# Two helices against a response regulator domain

The target is the response regulatory domain-containing protein from Arcobacteraceae.

Target sequence: MLDKIKSELKKLDILIVEDGKDIINIMDRTFKMVVNNIALANDGVEALEHYKNKKPDLILTDLRMPHMDGVEFVKKLREEDLNTPIIVITAYEEDLEEEDRKLVNAIFSKPINFIALINKIDELI

Starting binder: MSEDIEELIELVLKFFEKFTNLFWLLKEAGDNEELREELRKEIKELEKKFDFLFEKFERMEEEEEEEEEEEEEEEEQ

Folding the sequences together gives this model.
């Protein structure tokens, strides 16, 4: 199972948006074992900058972040990109209004299962 | 050996999952210092177990790379 997933995922470029520095470093180390390249952003402003420099194949984002939160980031991104898969990881699903849930491709509640997350990524690409 | 590496990768992923979830809980703990201290202890214990596992993983990768290089040199003559 993991061999097949690695073979299909190792060409992916993903963007991870998370404001916790310890958390984002762990996610970086984790996904480097599985995907080709990772861009890291600590808020929605950085995330949009990374997106404009190099469009990722998939985006993982938290919602509660400083400066520009994840909901605002997703809304701004969808003004010009309807296709790039977005997975939201959140402890507070109510932070994403029903209308805004249509803008994303999956929502994972914390605590997360990394194998389930990787399987969802494989499904969406 | 290749399958042993895959099993270790899956185990390493499970440790990273636990680290990630513990750090998220620590971030959400706010001013609850008792909870924060308990989470820090859990993180430290997990770090000790992970360091041992990761050293084993690195040694197995190094041994596999050395075996592949030796086989290639023998075939190239």
């Amino acid at each position: 199972m993991l061999d097949k997933i690695k073979s299909e995922l190792k060409k992916l470029d993903i963007l991870i948006v998370e404001d916790g520095k310890d958390i984002i470093n762990i996610m970086d180390r984790t996904f480097k074992m599985v995907v080709n390249n990772i861009a890291l952003a600590n808020d929605g402003v950085e995330a949009l900058e990374h997106y404009k420099n190099k469009k990722p194949d998939l985006i993982l984002t938290d919602l509660r972040m400083p400066h520009m939160d994840g909901v605002e980031f997703v809304k701004k991104l969808r003004e010009e990109d309807l296709n790039t898969p977005i997975i939201v990881i959140t402890a507070y699903e109510e932070d994403l209004e029903e209308e805004d849930r249509k803008l994303v491709n999956a929502i994972f509640s914390k605590p997360i299962n990394f194998i389930a997350l990787i399987n969802k990524i494989d499904e969406l690409i | 050996m290749s399958e042993d590496i895959e099993e270790l990768i899956e185990l390493v992923l499970k440790f990273f999952e636990k680290f990630t979830n513990l750090f998220w809980l620590l971030k959400e703990a706010g001013d609850n210092e008792e909870l924060r201290e308990e989470l820090r202890k859990e993180i430290k214990e997990l770090e000790k177990k992970f360091d041992f596992l990761f050293e084993k993983f690195e040694r197995m990768e190094e041994e596999e790379e050395e075996e592949e290089e030796e086989e290639e040199e023998e075939e190239e003559q």

The structures and the judgements of binding below were all computed by a model from the predicted interfaces; none of them was measured.

## The face of helix 1

The first step combined three edits in the binder's first helix, I9N, K27L and E28I, with the starting design as the reference. When they were introduced together, the complex with the target was predicted to be much weaker, so the reference stood. In the reference, Ile9 rested against the target's Met33, Lys27 formed salt bridges with the target's Glu18, Asp19 and Asp62, and Glu28 hydrogen-bonded to the target's Tyr92. The model could not place the variant reliably, so its new contacts are unknown. A likely factor is that leucine has no charge to offer the target's acidic cluster, though the three edits cannot be separated.

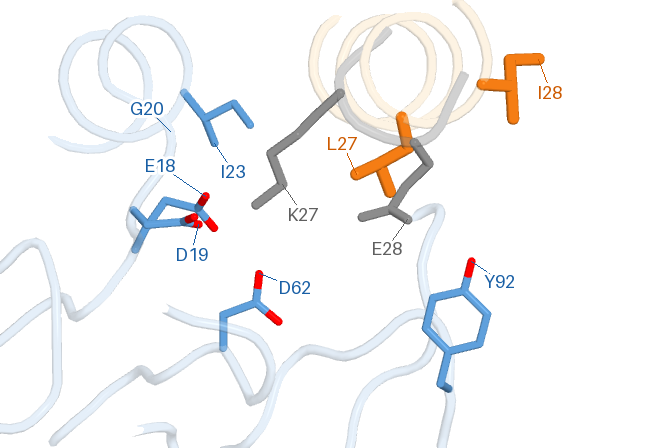
Close-up of K27L and E28I, with the variant laid onto the earlier design's pose; the old side chains are gray, the new ones orange, and the target's residues, including Glu18, Asp19, Asp62 and Tyr92, blue. Only one of the repeated predictions is pictured each time, with dashes for its possible hydrogen bonds; some don't hold up in repeat predictions, and the text doesn't count them.

The second step paired E6M with F19L, also in helix 1. With both in the sequence, affinity was expected to be about the same, and the reference was kept. Glu6 had sat near the target's Asp3, a pairing of like charges; Met6 instead lay against the target's Leu2 and Asp3. Phe19 had covered the target's Ile26, whereas Leu19 made only slight contact with it. A gain at one position may have offset a loss at the other, but the pair was not split to check.

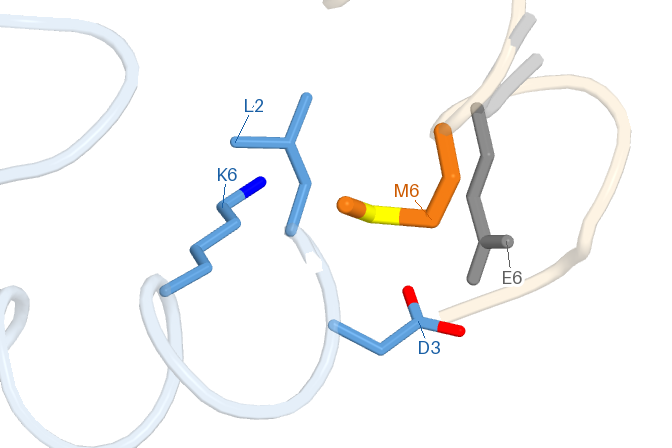
Close-up of E6M beside the target's Leu2, Asp3 and Lys6.

The third step brought together E6Y, F23L and K27S. This variant of the binder was predicted to lose affinity, and none of its edits was carried forward. Phe23 had been nestled against the target's Asp22, Ile23 and Ile26, and Lys27 had held its salt bridges to Glu18, Asp19 and Asp62. No dependable pose emerged for the variant, so what replaced those contacts cannot be said. Serine is uncharged and cannot form salt bridges, which probably hurt, but the other two edits may have contributed.

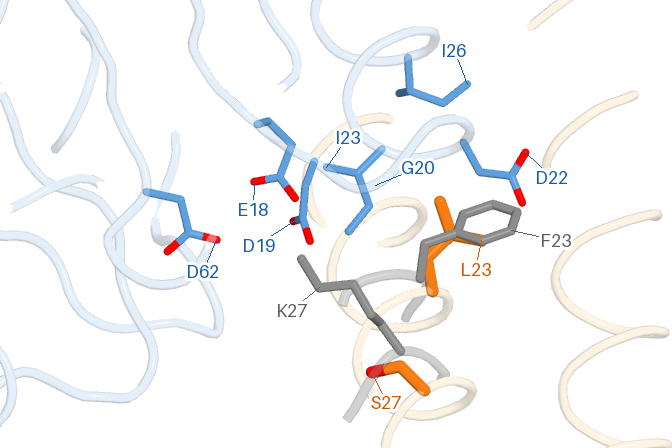
Close-up of K27S and F23L, with the target's Glu18, Asp19, Asp22, Ile23, Ile26 and Asp62 among the residues drawn.

The fourth step changed two aromatic residues of helix 1, F16H and F23Y. Together they were predicted to render the binder less potent at binding the target, so the reference was unchanged. Phe16 had been among the binder's most buried-looking side chains, touching the target's Ile26, Arg29, Thr30, Met33 and Phe114. Again the variant's pose was too uncertain to read. Both replacements are more polar than phenylalanine, which suits a largely hydrophobic surface poorly; that is a plausible reason, shared between the two.

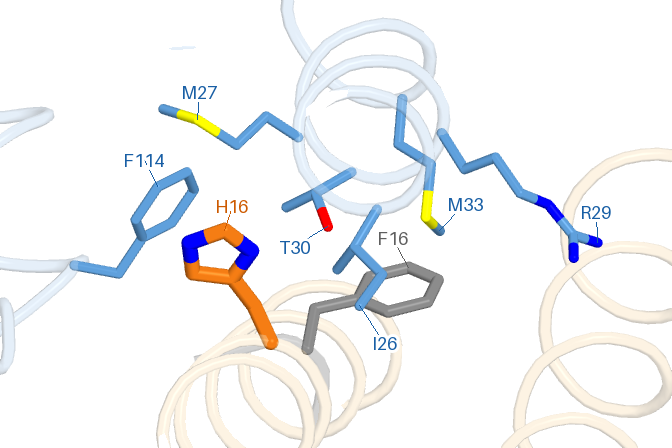
Close-up of F16H near the target's Ile26, Met27, Arg29, Thr30, Met33 and Phe114.

## Both helices around Ile23 and Ile26

The fifth step joined T20I and F23L in helix 1 with F50L in helix 2. From what the model said, the trio likely enhanced binding, and all three edits were carried into a new reference. Thr20 had touched the target's Phe114; Ile20 turned up against the target's Ile23 and Met27. Leu23 kept Asp22 and Ile23 but gave up Ile26, which Leu50 now covered, where Phe50 had made only a marginal contact with Arg29. The binder's Asp51, itself unedited, gained a salt bridge with the target's Arg29. More hydrophobic contact from Ile20 and Leu50 may explain the gain, but no single edit can claim it. F23L had also been part of the weaker trio in the third step, so its effect on its own remains open.

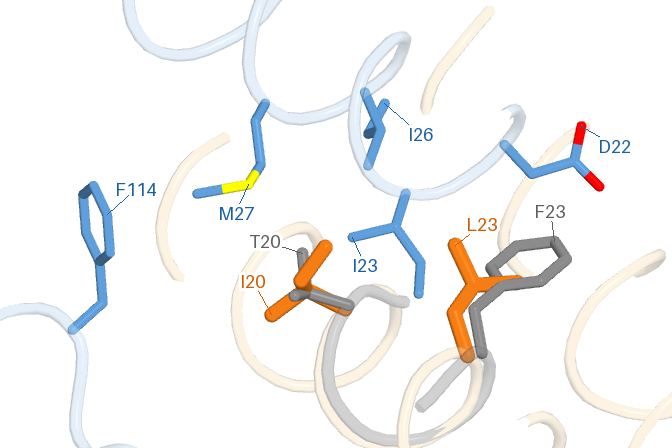
Close-up of F23L and T20I with the target's Asp22, Ile23, Ile26, Met27 and Phe114.

The sixth step tried E6H, L13T and L23R, all in helix 1. When these were introduced, the complex with the target was predicted to be no different, and the reference stayed. His6 hydrogen-bonded to the target's Asp3, Thr13 still touched Phe114, and Arg23 held its place by Asp22 and Ile23 while adding a salt bridge with Asp22. Against that, the binder's Ile20 lost its contact with Ile23, and Asn21 lost its hydrogen bond to the backbone of the target's Ile112. The new polar contacts were perhaps balanced by those losses.

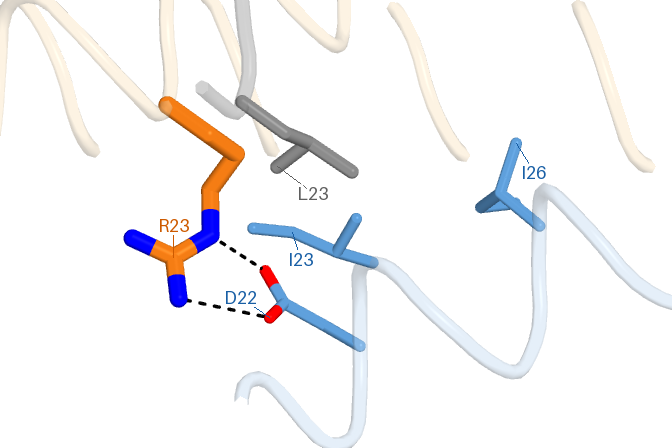
Close-up of L23R beside the target's Asp22, Ile23 and Ile26.

The seventh step combined L13K and N21H in helix 1 with F54M in helix 2. Once all three were in the sequence, affinity was expected to be much lower, and none was kept. Leu13 had lain against the target's Phe114. Asn21 had touched Pro111 and hydrogen-bonded to the backbone of Ile112. Phe54 had spanned the target's Ile26, Arg29, Thr30 and Met33. The variant had no trustworthy pose. Placing lysine's charge where leucine had met an aromatic ring is one likely cost, but the blame cannot be divided among the three.

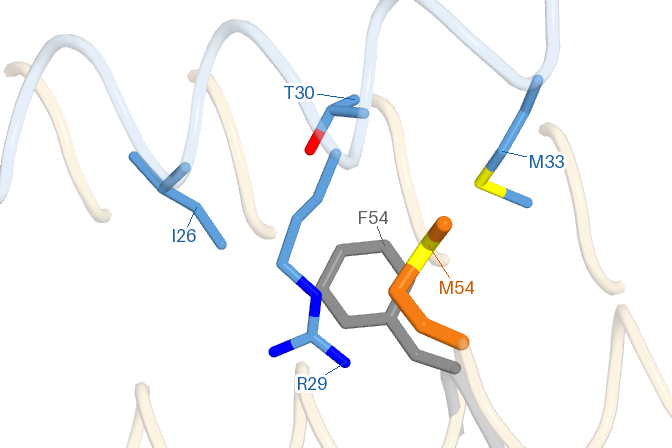
Close-up of F54M, with the variant laid onto the earlier design's pose, near the target's Ile26, Arg29, Thr30 and Met33.

The eighth step put V12N in helix 1 together with F54L and F57E in helix 2. The variant was predicted to lose affinity, and the reference was retained. Asn12 still touched the target's Met33, as Val12 had. Leu54 was left with a faint contact to Arg29, having lost Ile26, Thr30 and Met33, and Glu57 no longer reached Met33 with any consistency. The loss of hydrophobic cover from helix 2 fits the result, although the edits were not tested apart.

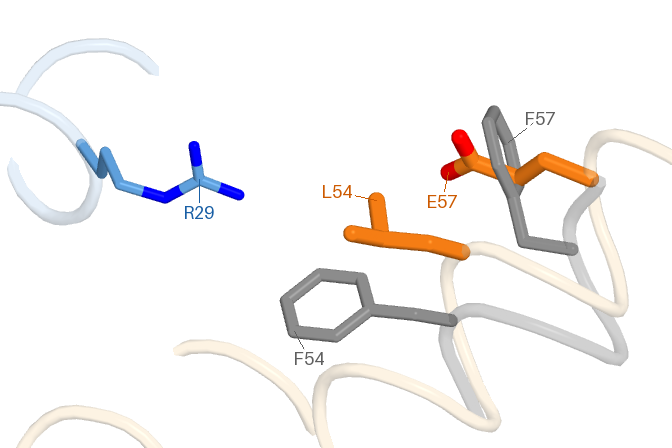
Close-up of F54L and F57E near the target's Arg29, with the old binder laid onto the new pose.

## Asp3, Phe114 and Met33 on the target

The ninth step made one edit, E6R, near the start of helix 1. It was predicted to render the binder less potent at binding the target, and glutamate stayed at position 6. That is surprising on charge alone: Glu6 sat near the target's Asp3 with the same negative charge, while Arg6 formed a salt bridge with it. The contacts do not explain the loss.

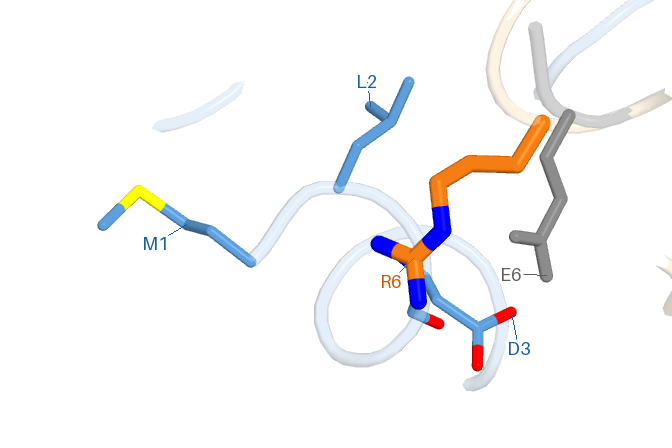
Close-up of E6R with the target's Met1, Leu2 and Asp3.

The tenth step was another single edit, F16N. From what the model said, it likely diminished binding, so Phe16 was kept. In the current reference, Phe16 touched the target's Ile26, Met27, Thr30 and Phe114. Asn16 kept Ile26 and Thr30, and hydrogen-bonded to Thr30, but lost Met27 and Phe114. The binder's Ile20 and Trp24 picked up some of the lost contact. A small polar side chain probably could not replace the hydrophobic area of the phenylalanine, even with a new hydrogen bond.

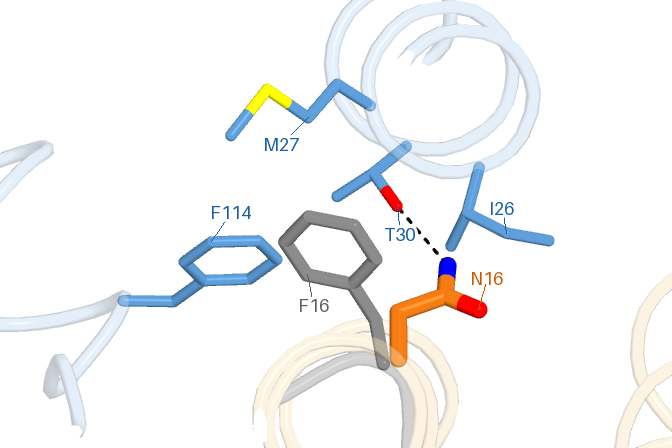
Close-up of F16N beside the target's Ile26, Met27, Thr30 and Phe114.

The eleventh step changed helix 2 alone, with F57Q. When it was introduced, the complex with the target was predicted to be weaker, and the reference did not change. Phe57 had rested against the target's Met33; Gln57 had no lasting contact with the target. Phe16 shifted towards Met33 and Arg29, but gave up Met27 and Phe114. Glutamine's polar side chain is a poor partner for methionine, which is the likeliest reason.

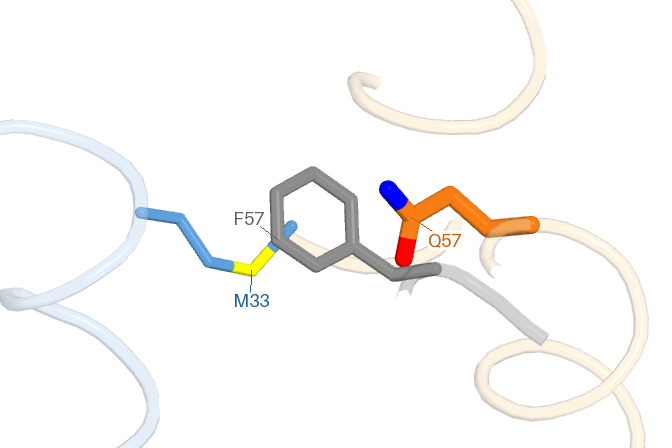
Close-up of F57Q and the target's Met33.

## Helix 1 from Phe114 to Tyr92

The twelfth step was the single edit L13F. Once it was in the sequence, affinity was expected to be higher, and Phe13 joined the reference. Leu13 had touched only the target's Phe114; Phe13 reached Thr30 and Val34 as well. The larger aromatic side chain probably covered more of this hydrophobic patch, and because nothing else changed, the predicted gain belongs to this edit.

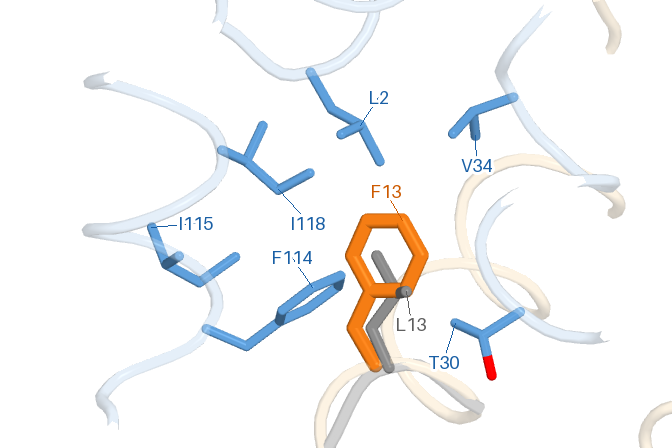
Close-up of L13F with the target's Leu2, Thr30, Val34, Phe114, Ile115 and Ile118.

The thirteenth step paired E28D in helix 1 with R40A in helix 2. The variant was predicted to gain affinity, and both edits were carried forward. Glu28 had hydrogen-bonded to the target's Tyr92 and lain against it. Asp28 still touched Tyr92, now with a hydrogen bond from its own backbone, and formed a salt bridge with the target's Lys110, though it also sat near the like-charged Asp62. Position 40 had no settled contact with the target before or after. The salt bridge may account for the gain, but R40A cannot be ruled out as a contributor.

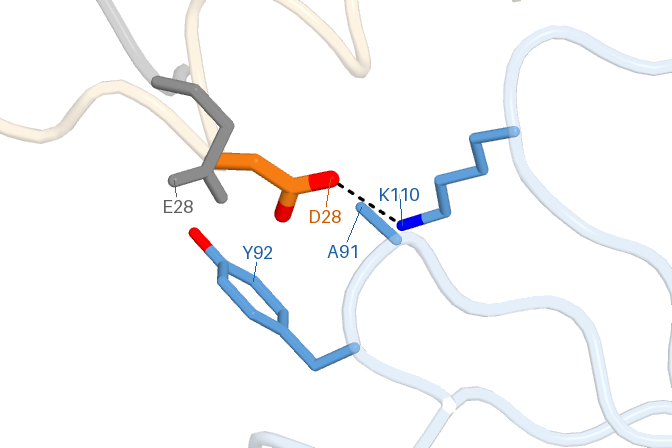
Close-up of E28D near the target's Ala91, Tyr92 and Lys110.

## Met33 and its surroundings

The fourteenth step placed E47L and F57Y in helix 2. Together they were predicted to render the binder less potent at binding the target, and neither was kept. Position 47 had no steady contact with the target either way, and Tyr57 still lay against Met33. Elsewhere, the binder's Trp24 lost Met27, and Asp28 lost its backbone hydrogen bond to Tyr92. Tyrosine's added polarity beside Met33 may have been unwelcome, but the contacts leave the cause uncertain.

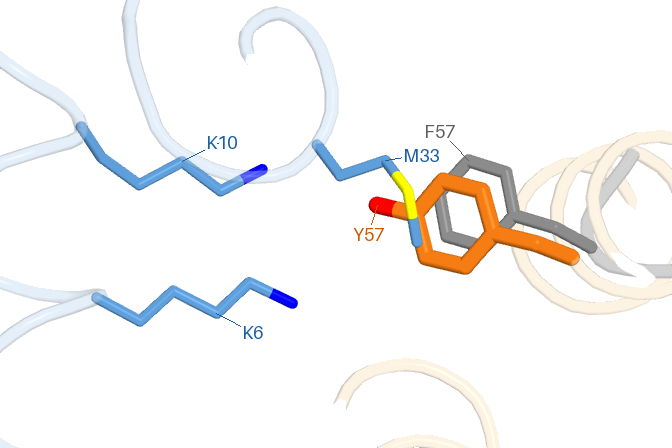
Close-up of F57Y with the target's Lys6, Lys10 and Met33.

The fifteenth step combined F13M and F19R in helix 1 with F54I in helix 2. From what the model said, the trio likely diminished binding by a large margin, and the reference stood. Met13 kept the target's Leu2 and Phe114 but lost Thr30 and Val34. Arg19 still touched Ile26. Ile54 kept only Arg29, losing Ile26, Thr30 and Met33. Replacing three aromatic side chains at once probably stripped away hydrophobic cover, in shares that cannot be assigned.

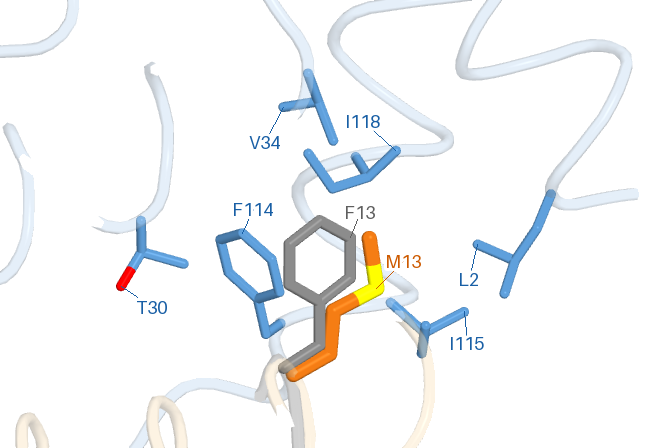
Close-up of F13M with the target's Leu2, Thr30, Val34, Phe114, Ile115 and Ile118.

The sixteenth step was the single edit I9M. Affinity was predicted to be essentially unchanged, and Ile9 was kept. Met9 stayed against the target's Met33 and added contact with Lys6, while the binder's Glu17 lost its contact with Phe114. Both side chains are hydrophobic, which fits the similar outcome.

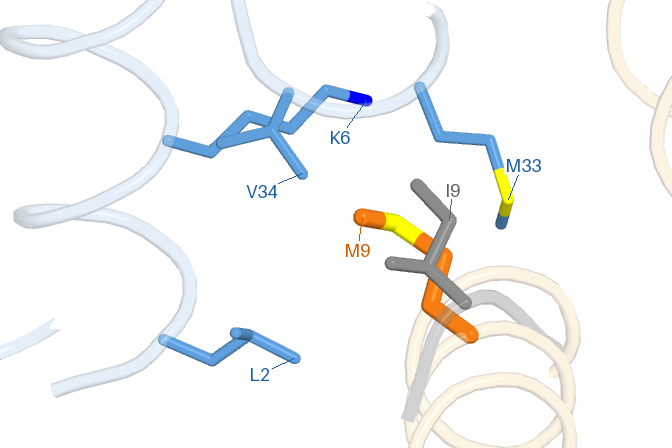
Close-up of I9M beside the target's Leu2, Lys6, Met33 and Val34.

The best design overall was therefore the reference set at the thirteenth step. It carries T20I, F23L, F50L, L13F, E28D and R40A, and is predicted to bind far more strongly than the starting design.

Final binder: MSEDIEELIELVFKFFEKFINLLWLLKDAGDNEELREELAKEIKELEKKLDFLFEKFERMEEEEEEEEEEEEEEEEQ

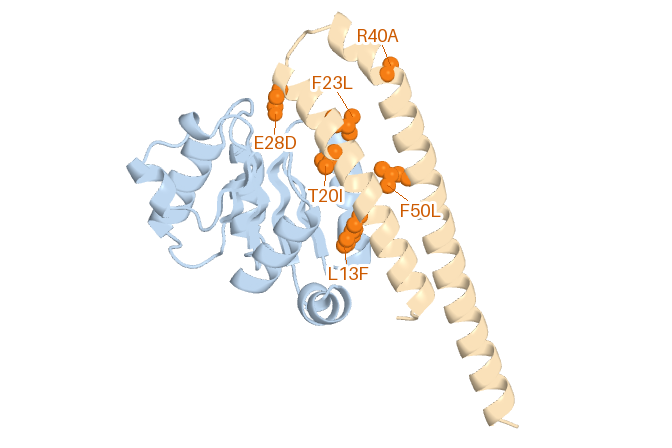
The whole final complex, with the target in pale blue, the binder in pale orange, and the side chains that differ from the start shown as orange spheres.

## What this target wants from a binder

The predictions favor a binder that covers the target's hydrophobic surface, from Ile23 and Ile26 through Met33 to Phe114, with large nonpolar side chains. The clearest evidence comes from single edits. Phenylalanine is favored at position 13 over leucine, at 16 over asparagine, and at 57 over glutamine. Other replacements at 16 and 57 also fell in weaker variants, though always alongside other edits. Phenylalanine looks valuable at 54 too, since methionine, leucine and isoleucine all appeared in losing combinations, but none was tested alone. Position 9 accepts either isoleucine or methionine.

Isoleucine at 20, leucine at 23 and leucine at 50 are favored as a set; their separate worth is unknown. Position 23 may tolerate arginine, which appeared in a variant that was neither better nor worse.

At the polar edge, Lys27 faces the target's Glu18, Asp19 and Asp62. Both uncharged replacements came in weaker variants, so a positive charge there is the safer choice. An acidic residue suits position 28, where aspartate came with a gain and can pair with the target's Lys110, though R40A arrived with it.

Position 6 is a caution against designing by charge alone: arginine gained a salt bridge with Asp3 and was still predicted to bind less well. What to avoid, above all, is putting polar side chains where phenylalanine meets Met33 or Phe114, or assuming that one new polar contact will repay lost hydrophobic cover.